# Mutating a nanobody against the kinase RsbW

The target is the serine-protein kinase RsbW from Thermotogota.

Target sequence: MTERLSIEFNAIIDHVRVIRGALRSFLRSKEINATQVFDTELALSEAVVNVIKHTYRFEPTQTVYLTILWEPEERACTFLLEDSGKTVSPEKMLSRDLDDLKDHGLGVYIIKSLMDEVTYSPREDGSGNRLTMKKRFRP

Starting nanobody, numbered sequentially along the chain: QVQLQESGGGLVQAGGSLRLSCKASGITVNFPLTTWYRQAPGKERELVALISAGGITNTVDSVKGRFTISRDNVQNTVYLEMNNLKPEDTAVYYCNAREVDTWEQYWGQGTQVTVSS

Predicted structure:
């Protein structure tokens, strides 16, 4: 049975630590080993920081929406990370790469390195952006 | 606190090899990510390679096939093996460790790599 956890929070960097703690507890309850848990926390943290810093430019009244889906048969986790920011052009989305690797392109590079699937799209209601990330865990 | 020390740089002829080391010391934390950067004169610092806590590695296209990143968890050291070096690889090489809970980054002092033709 698919499990769902939804969290919304203000765009405050300190909240990322709370989200990581929640994710860590969740993944450990699925008996995922520590190194895969750390890699997943890192990718999610980079994604959340990217929204707070680049999409919202540290405006703390903005809201970040995170949905975590667990698929037990695949042993896979899907993260839906949504914002209320302006939609970025498709060629600038997840293809921000070598020139951006100097400082903040590193976050996108990390996400793509650690996640099995990464897609970026508008939210269904047009109110912002959605980053979808999926990771399949080794037994 | 956390301290990173790079070593292994030097002067080498084009086509040669070097192995850089980044040794972490000090108190604290598992580093979920360690990266190597380089900065050539007059250029901005750029990513070269990364290794995650889970052992996932990646290198940028310009050095793929020539550079390899690895970790020795017993010695708390990350290595960058650099083969078939070219003059354009000349730079100061820095290691970076990122603390995921605090977003703090820790940098080493850098080690110079000079590749002569």
């Amino acid at each position: 049975m698919t499990e769902r956890l939804s969290i919304e929070f203000n765009a405050i960097i300190d909240h990322v630590r709370v989200i990581r703690g929640a994710l860590r507890s969740f993944l450990r309850s699925k008996e995922i080993n520590a190194t895969q848990v750390f890699d997943t926390e890192l990718a999610l943290s980079e994604a959340v920081v990217n929204v707070i810093k680049h999409t919202y430019r540290f405006e703390p009244t903005q809201t970040v929406y995170l949905t975590i889906l667990w698929e037990p048969e695949e042993r896979a986790c899907t993260f839906l990370l949504e914002d209320s920011g302006k939609t970025v052009s498709p060629e600038k989305m997840l293809s921000r790469d070598l020139d951006d690797l100097k400082d903040h392109g590193l976050g996108v590079y990390i996400i793509k390195s650690l996640m099995d699937e990464v897609t970026y799209s508008p939210r269904e209601d047009g109110s912002g952006n959605r980053l979808t990330m999926k990771k399949r865990f080794r037994p | 606190q956390v301290q990173l020390q790079e070593s292994g740089g030097g002067l080498v002829q084009a086509g040669g090899s070097l192995r850089l080391s980044c040794k972490a010391s000090g108190i604290t934390v598992n580093f979920p990510l360690t990266t190597w950067y380089r900065q050539a004169p007059g250029k901005e610092r750029e990513l070269v390679a990364l290794i995650s806590a889970g052992g996932i590695t990646n290198t940028v296209d310009s050095v793929k096939g020539r550079f390899t990143i690895s970790r020795d968890n017993v010695q708390n050291t990350v290595y960058l093996e650099m083969n078939n070096l070219k003059p354009e690889d000349t730079a100061v090489y820095y290691c970076n460790a990122r603390e995921v809970d605090t977003w703090e980054q820790y940098w080493g002092q850098g080690t110079q790599v000079t590749v002569s033709s």

All structures and binding effects described here are computed predictions, not experimental measurements.

## Design 1: S52Q

Is the S52Q variant predicted to bind the target more strongly?

Result: No, it is predicted to bind far more weakly. In the starting binder, S52 of CDR2 hydrogen-bonds to the target's D39. The glutamine variant yields no reliable model of the complex, so its contacts are unknown, although a longer side chain may simply not fit here. The starting sequence remains the current lead.

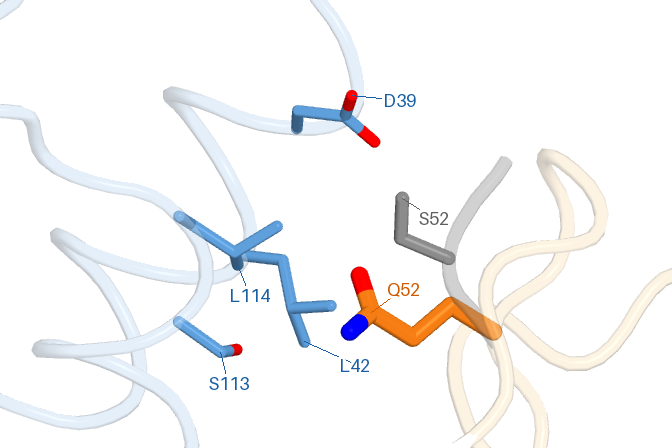
S52Q, with the old side chain in gray, the new one in orange, and target residues D39, L42, S113 and L114 in blue. In every panel, a dashed line is a polar contact in that particular model; some don't hold up in repeat predictions, and the text doesn't count them.

## Design 2: S52R+V100M

What happens to binding if S52R+V100M is introduced?

Result: Predicted binding decreases. R52 replaces serine's hydrogen bond to target D39 with a salt bridge and rests against target F38. In CDR3, M100 keeps the backbone hydrogen bond to target R20 and also reaches F38. However, the binder shifts, pulling its I56 off target L114 and its N58 off target Y109. Those losses may outweigh the salt bridge, but neither mutation can be blamed alone. Both are dropped.

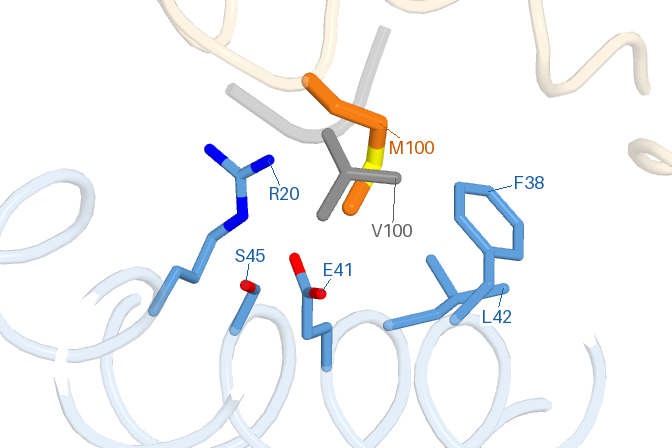
V100M with target residues R20, F38, E41, L42 and S45.

## Design 3: T35A

What is the binder mutation T35A likely to do to binding?

Result: Likely nothing, according to the prediction. The binder's T35, in CDR1, only grazes target L106, and alanine makes no lasting contact. Elsewhere, binder A53 meets the target's own T35 and binder W103 meets target E41, without evident benefit. The threonine seems to contribute little, and the current lead is unchanged.

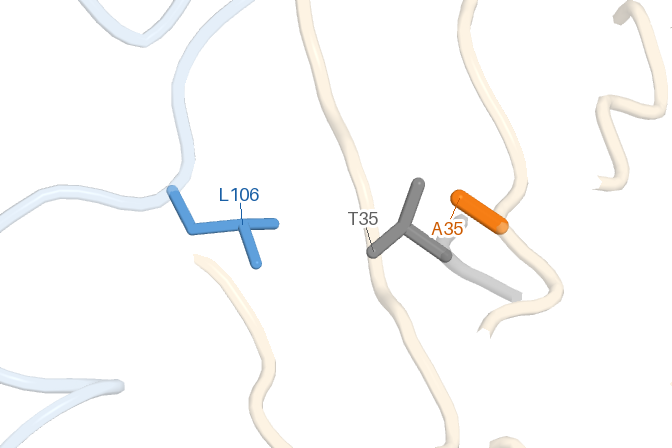
The binder's T35A mutation with target residue L106.

## Design 4: I56Y

Is the effect of I56Y on affinity positive, negative or null?

Result: Roughly null, as modelled. I56 in CDR2 lies against target L114, while tyrosine covers both L114 and S113. Binder D101 gains contact with target R17 and binder W103 a hydrogen bond to target E46, but binder N58 stops packing against target Y109. The gains and the loss may cancel, and the mutation is not kept.

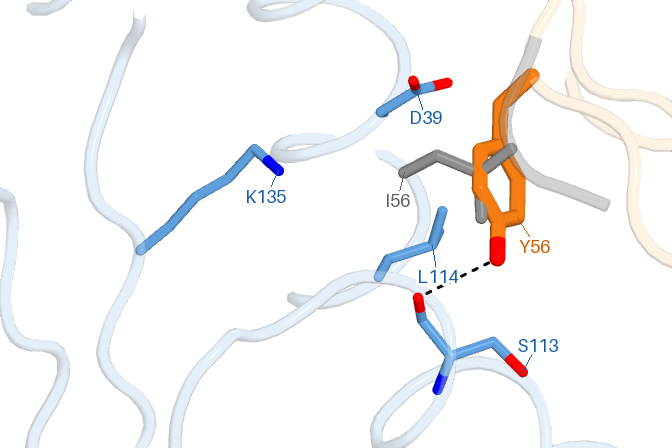
I56Y with target residues D39, S113, L114 and K135.

## Design 5: S52H

What is the net effect on binding when the current lead acquires S52H?

Result: A net loss in predicted binding. Like serine, histidine hydrogen-bonds to target D39, and it adds packing against target F38 and L42. Binder D101 also reaches target R17, so the contacts do not explain the decline. Since the glutamine, arginine and histidine designs all fall behind, a reasonable inference is that this site suits a small side chain. S52 stays.

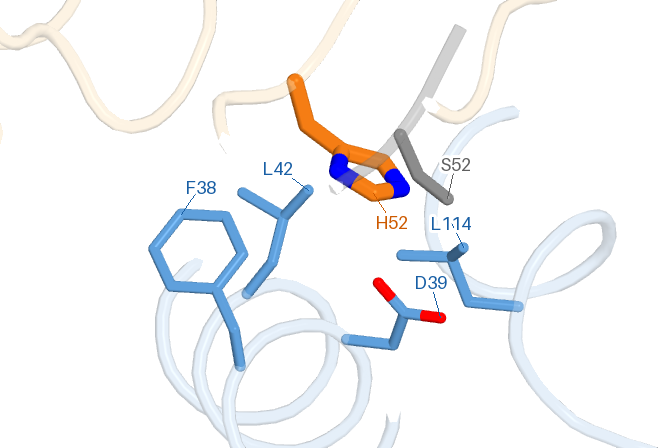
S52H with target residues F38, D39, L42 and L114.

## Design 6: N30F

How does N30F rate as a modification to the binder?

Result: Beneficial to binding, the prediction says. N30 in CDR1 only brushes target F38, whereas phenylalanine settles against both F38 and the target's T35. Binder A53 also gains contact with that threonine. An aromatic ring probably covers this nonpolar surface better than a short, polar amide can. The N30F variant becomes the current lead.

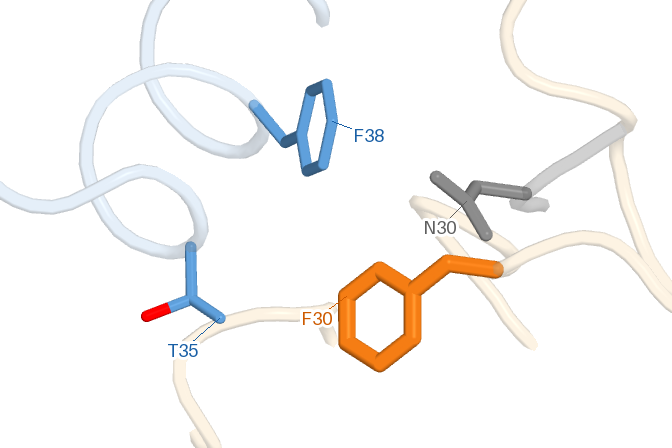
N30F with target residues T35 and F38.

## Design 7: L50T

Is the L50T variant predicted to bind more strongly than the current lead?

Result: No, it is expected to bind more weakly. L50 in CDR2 sits against Y109 and S113 on a target helix. Threonine loses both contacts and only skims target I110. Being shorter and more polar, it probably leaves unfilled the space that leucine occupies. L50 is retained.

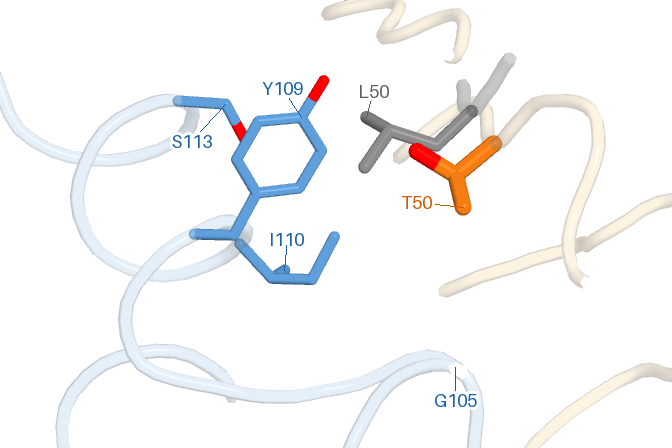
L50T with target residues G105, Y109, I110 and S113.

## Design 8: V100E

What happens to binding when V100E is introduced?

Result: Computed binding stays put. In the current lead, V100 touches target F38 and makes a backbone hydrogen bond to target R20. Glutamate keeps the F38 contact, but both it and binder D101 lose their backbone bonds to R20. This suggests that the position tolerates a charge and that these bonds are not decisive. The mutation is not carried forward.

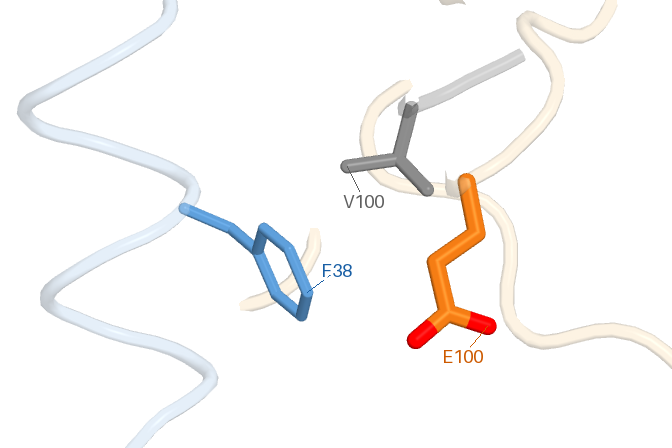
V100E with target residue F38.

## Design 9: A53H

What is A53H likely to do to binding?

Result: It is predicted to diminish it. A53 in CDR2 nestles against target T35 and F38 while its backbone hydrogen-bonds to target D39. Histidine keeps only the T35 contact, and new packing between binder W103 and target E46 does not compensate. The bulky ring may hold the loop's backbone away from D39. Alanine stays.

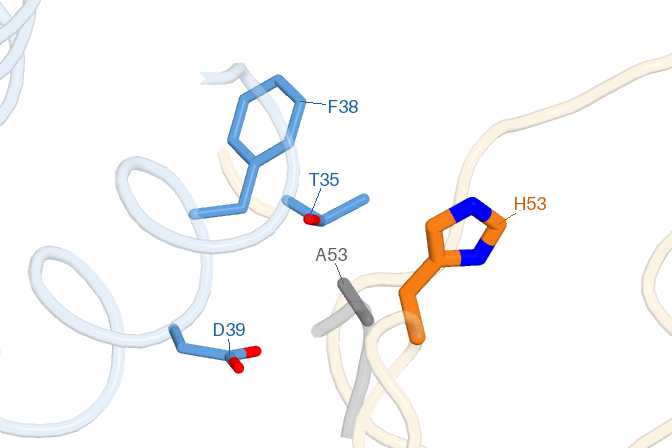
A53H with target residues T35, F38 and D39.

## Design 10: G54S

Is the effect of G54S on affinity positive, negative or null?

Result: Positive, as computed. G54 in CDR2 engages target D39 through its backbone alone. Serine preserves that hydrogen bond, adds another from its side chain, and leans on target T35. A small hydroxyl group seems well suited to the carboxylate, joining the bonds that binder S52 and A53 already supply. G54S joins N30F in the current lead.

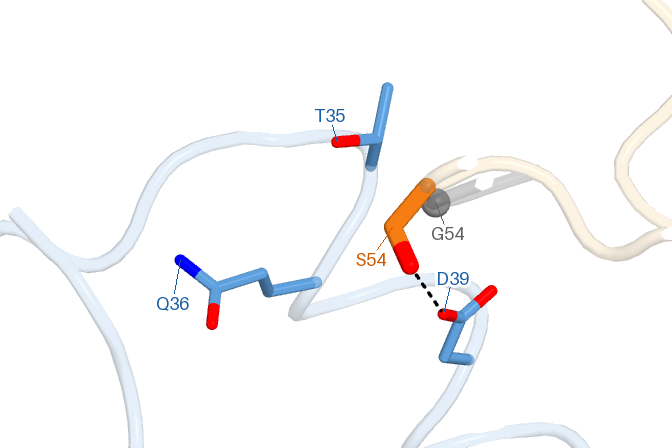
G54S with target residues T35, Q36 and D39.

## Design 11: N58F

What is the net effect on binding when the current lead is altered by N58F?

Result: A net loss in modelled binding. N58 in CDR2 hydrogen-bonds to target Y109 and S113 and also lies against Y109. Phenylalanine keeps only the packing. Binder L50 loses contact with both residues, and binder T59 loses its backbone bond to Y109.

New framework contacts, from binder Y37 and R45 to target H104 and from binder L47 to target L101, do not make up the difference. The amide probably helps seat this part of the nanobody, and N58 is kept.

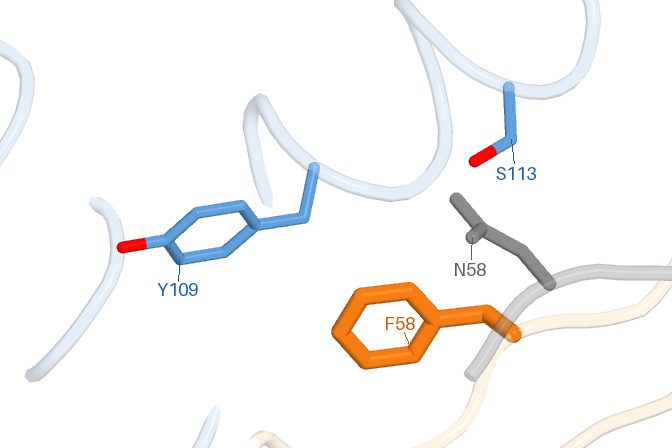
N58F with target residues Y109 and S113.

## Design 12: R98L

How does R98L rate as a change to binding?

Result: Neutral, by the prediction. R98 in CDR3 forms a salt bridge with target E46 and rests on target L42. Leucine gives up the bridge and hardly reaches L42. The bridge may be worth little overall, perhaps because charged groups must shed water to pair. The current lead keeps arginine.

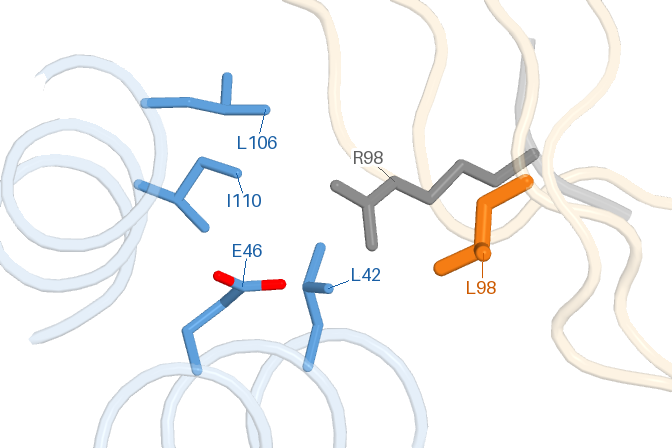
R98L with target residues L42, E46, L106 and I110.

## Design 13: W103Y

Is the W103Y variant predicted to bind the target more strongly?

Result: Yes, its predicted binding is stronger. W103 in CDR3 lies across target R20, E41, L42 and S45. Tyrosine lets go of E41 but keeps the rest, adding hydrogen bonds to R20 and the backbone of L42. Binder L47 also gains contact with target L101, and binder S54 with target Q36. A ring bearing a hydroxyl appears to suit this partly polar patch. W103Y enters the current lead.

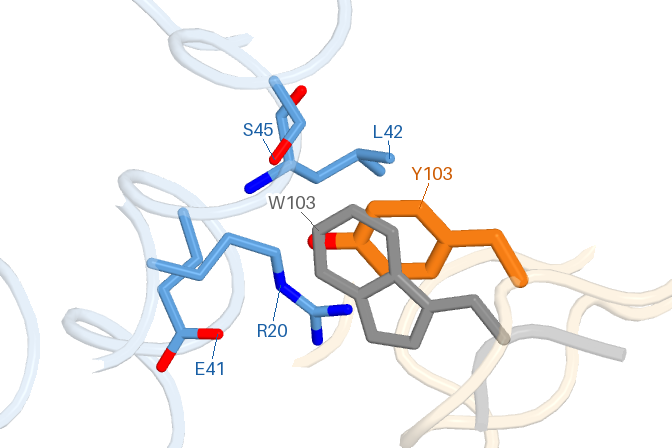
W103Y with target residues R20, E41, L42 and S45.

## Design 14: R98L

What happens to binding if R98L is introduced with Y103 now in the binder?

Result: Expected binding stays about the same. Leucine again forfeits the salt bridge to target E46, but this time it fits against target L42 and L106. Binder F30 reaches target A34 and binder Y103 reaches target F38, while binder L47 leaves L106. Nonpolar packing seems an even trade for the charge pair, and the current lead is unchanged.

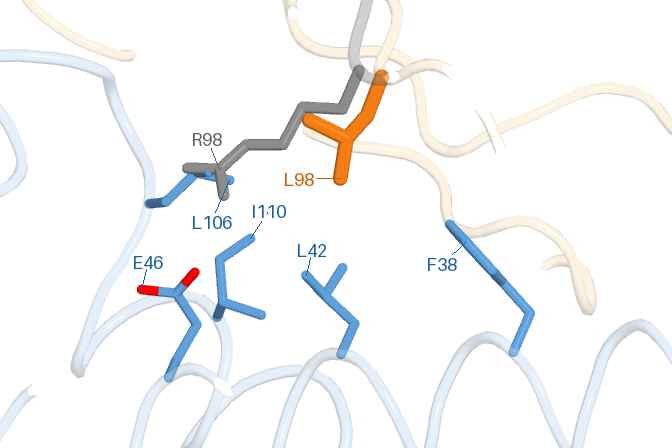
R98L with target residues F38, L42, E46, L106 and I110.

## Design 15: S54I

What is S54I likely to do to binding?

Result: It is predicted to diminish it greatly. Isoleucine retains the backbone bond to target D39 and the contact with target Q36, but loses serine's side-chain bond to D39 and its contact with target T35.

Farther away, binder L33 parts from target I110, binder I56 parts from target L114, and binder N58 loses its hydrogen bond to target Y109. Glycine also lacks a hydroxyl yet is tolerated, so the branched bulk of isoleucine probably adds to the harm. S54 stays.

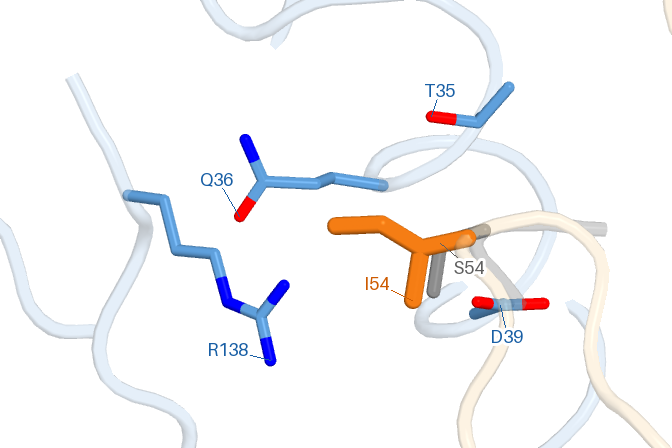
S54I with target residues T35, Q36, D39 and R138.

## Design 16: P32I+V100R

Is the effect of P32I+V100R on affinity positive, negative or null?

Result: Positive, according to the prediction. P32 in CDR1 makes only glancing contact with target F38, D39 and L42, whereas isoleucine packs against F38 and L42. R100 keeps valine's backbone bond to target R20 and its F38 contact. Binder R98 regains target L42, and binder L50 loses target S113. Fuller coverage of the nonpolar patch is a plausible explanation, but neither mutation is tested alone, so the credit belongs to the pair. Both are carried forward.

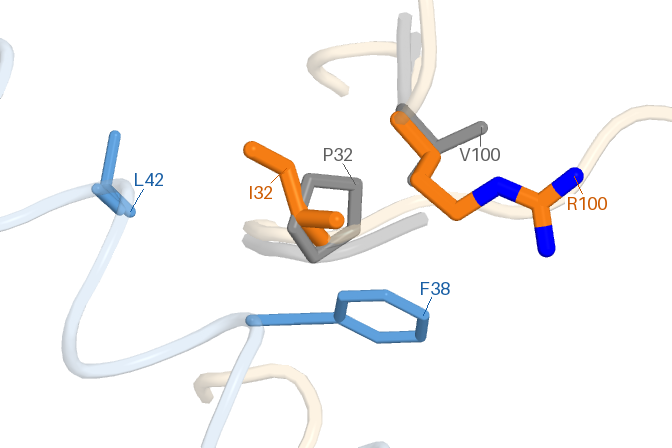
P32I+V100R with target residues F38 and L42.

## Which design is best overall?

Design 16, carrying N30F+P32I+G54S+V100R+W103Y, is the best, and its predicted binding is far better than that of the starting nanobody.

Final sequence: QVQLQESGGGLVQAGGSLRLSCKASGITVFFILTTWYRQAPGKERELVALISASGITNTVDSVKGRFTISRDNVQNTVYLEMNNLKPEDTAVYYCNARERDTYEQYWGQGTQVTVSS

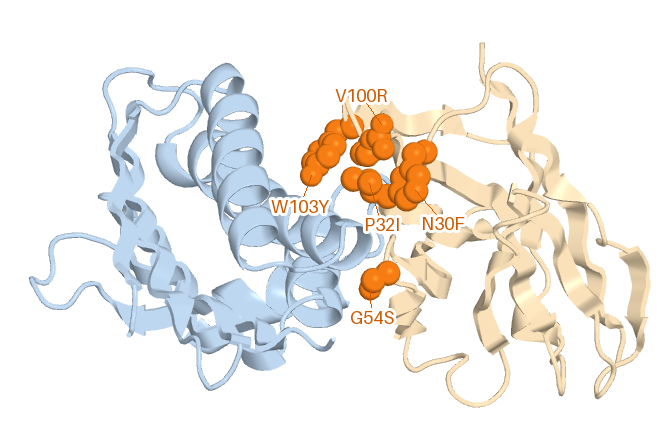
The whole final complex, with the target in pale blue, the binder in pale orange, and side chains that differ from the start as orange spheres.

## What does this target want from a binder?

Around target D39, the predictions favor a compact CDR2 loop rich in hydrogen bonds. Binder S52 and S54 supply small hydroxyl groups, and A53 and S54 bond through their backbones. Every design with a bulky residue at one of these positions fares worse.

Beside it, target F38 and L42 favor nonpolar cover from CDR1: aromatic F30, aliphatic L33 and possibly I32, whose benefit is seen only together with R100. In CDR3, tyrosine is favored over tryptophan at position 103, where it combines packing with a hydrogen bond to the backbone of target L42.

At target Y109 and S113, the predictions favor keeping the binder's hydrophobic L50 and hydrogen-bonding N58, with binder L47 and T59 also engaging Y109. Binder positions 35, 56, 98 and 100 appear more forgiving, at least for the substitutions tried. The changes to avoid, by these predictions, are bulk at binder positions 52 to 54, a short polar residue at 50, and a nonpolar ring at 58.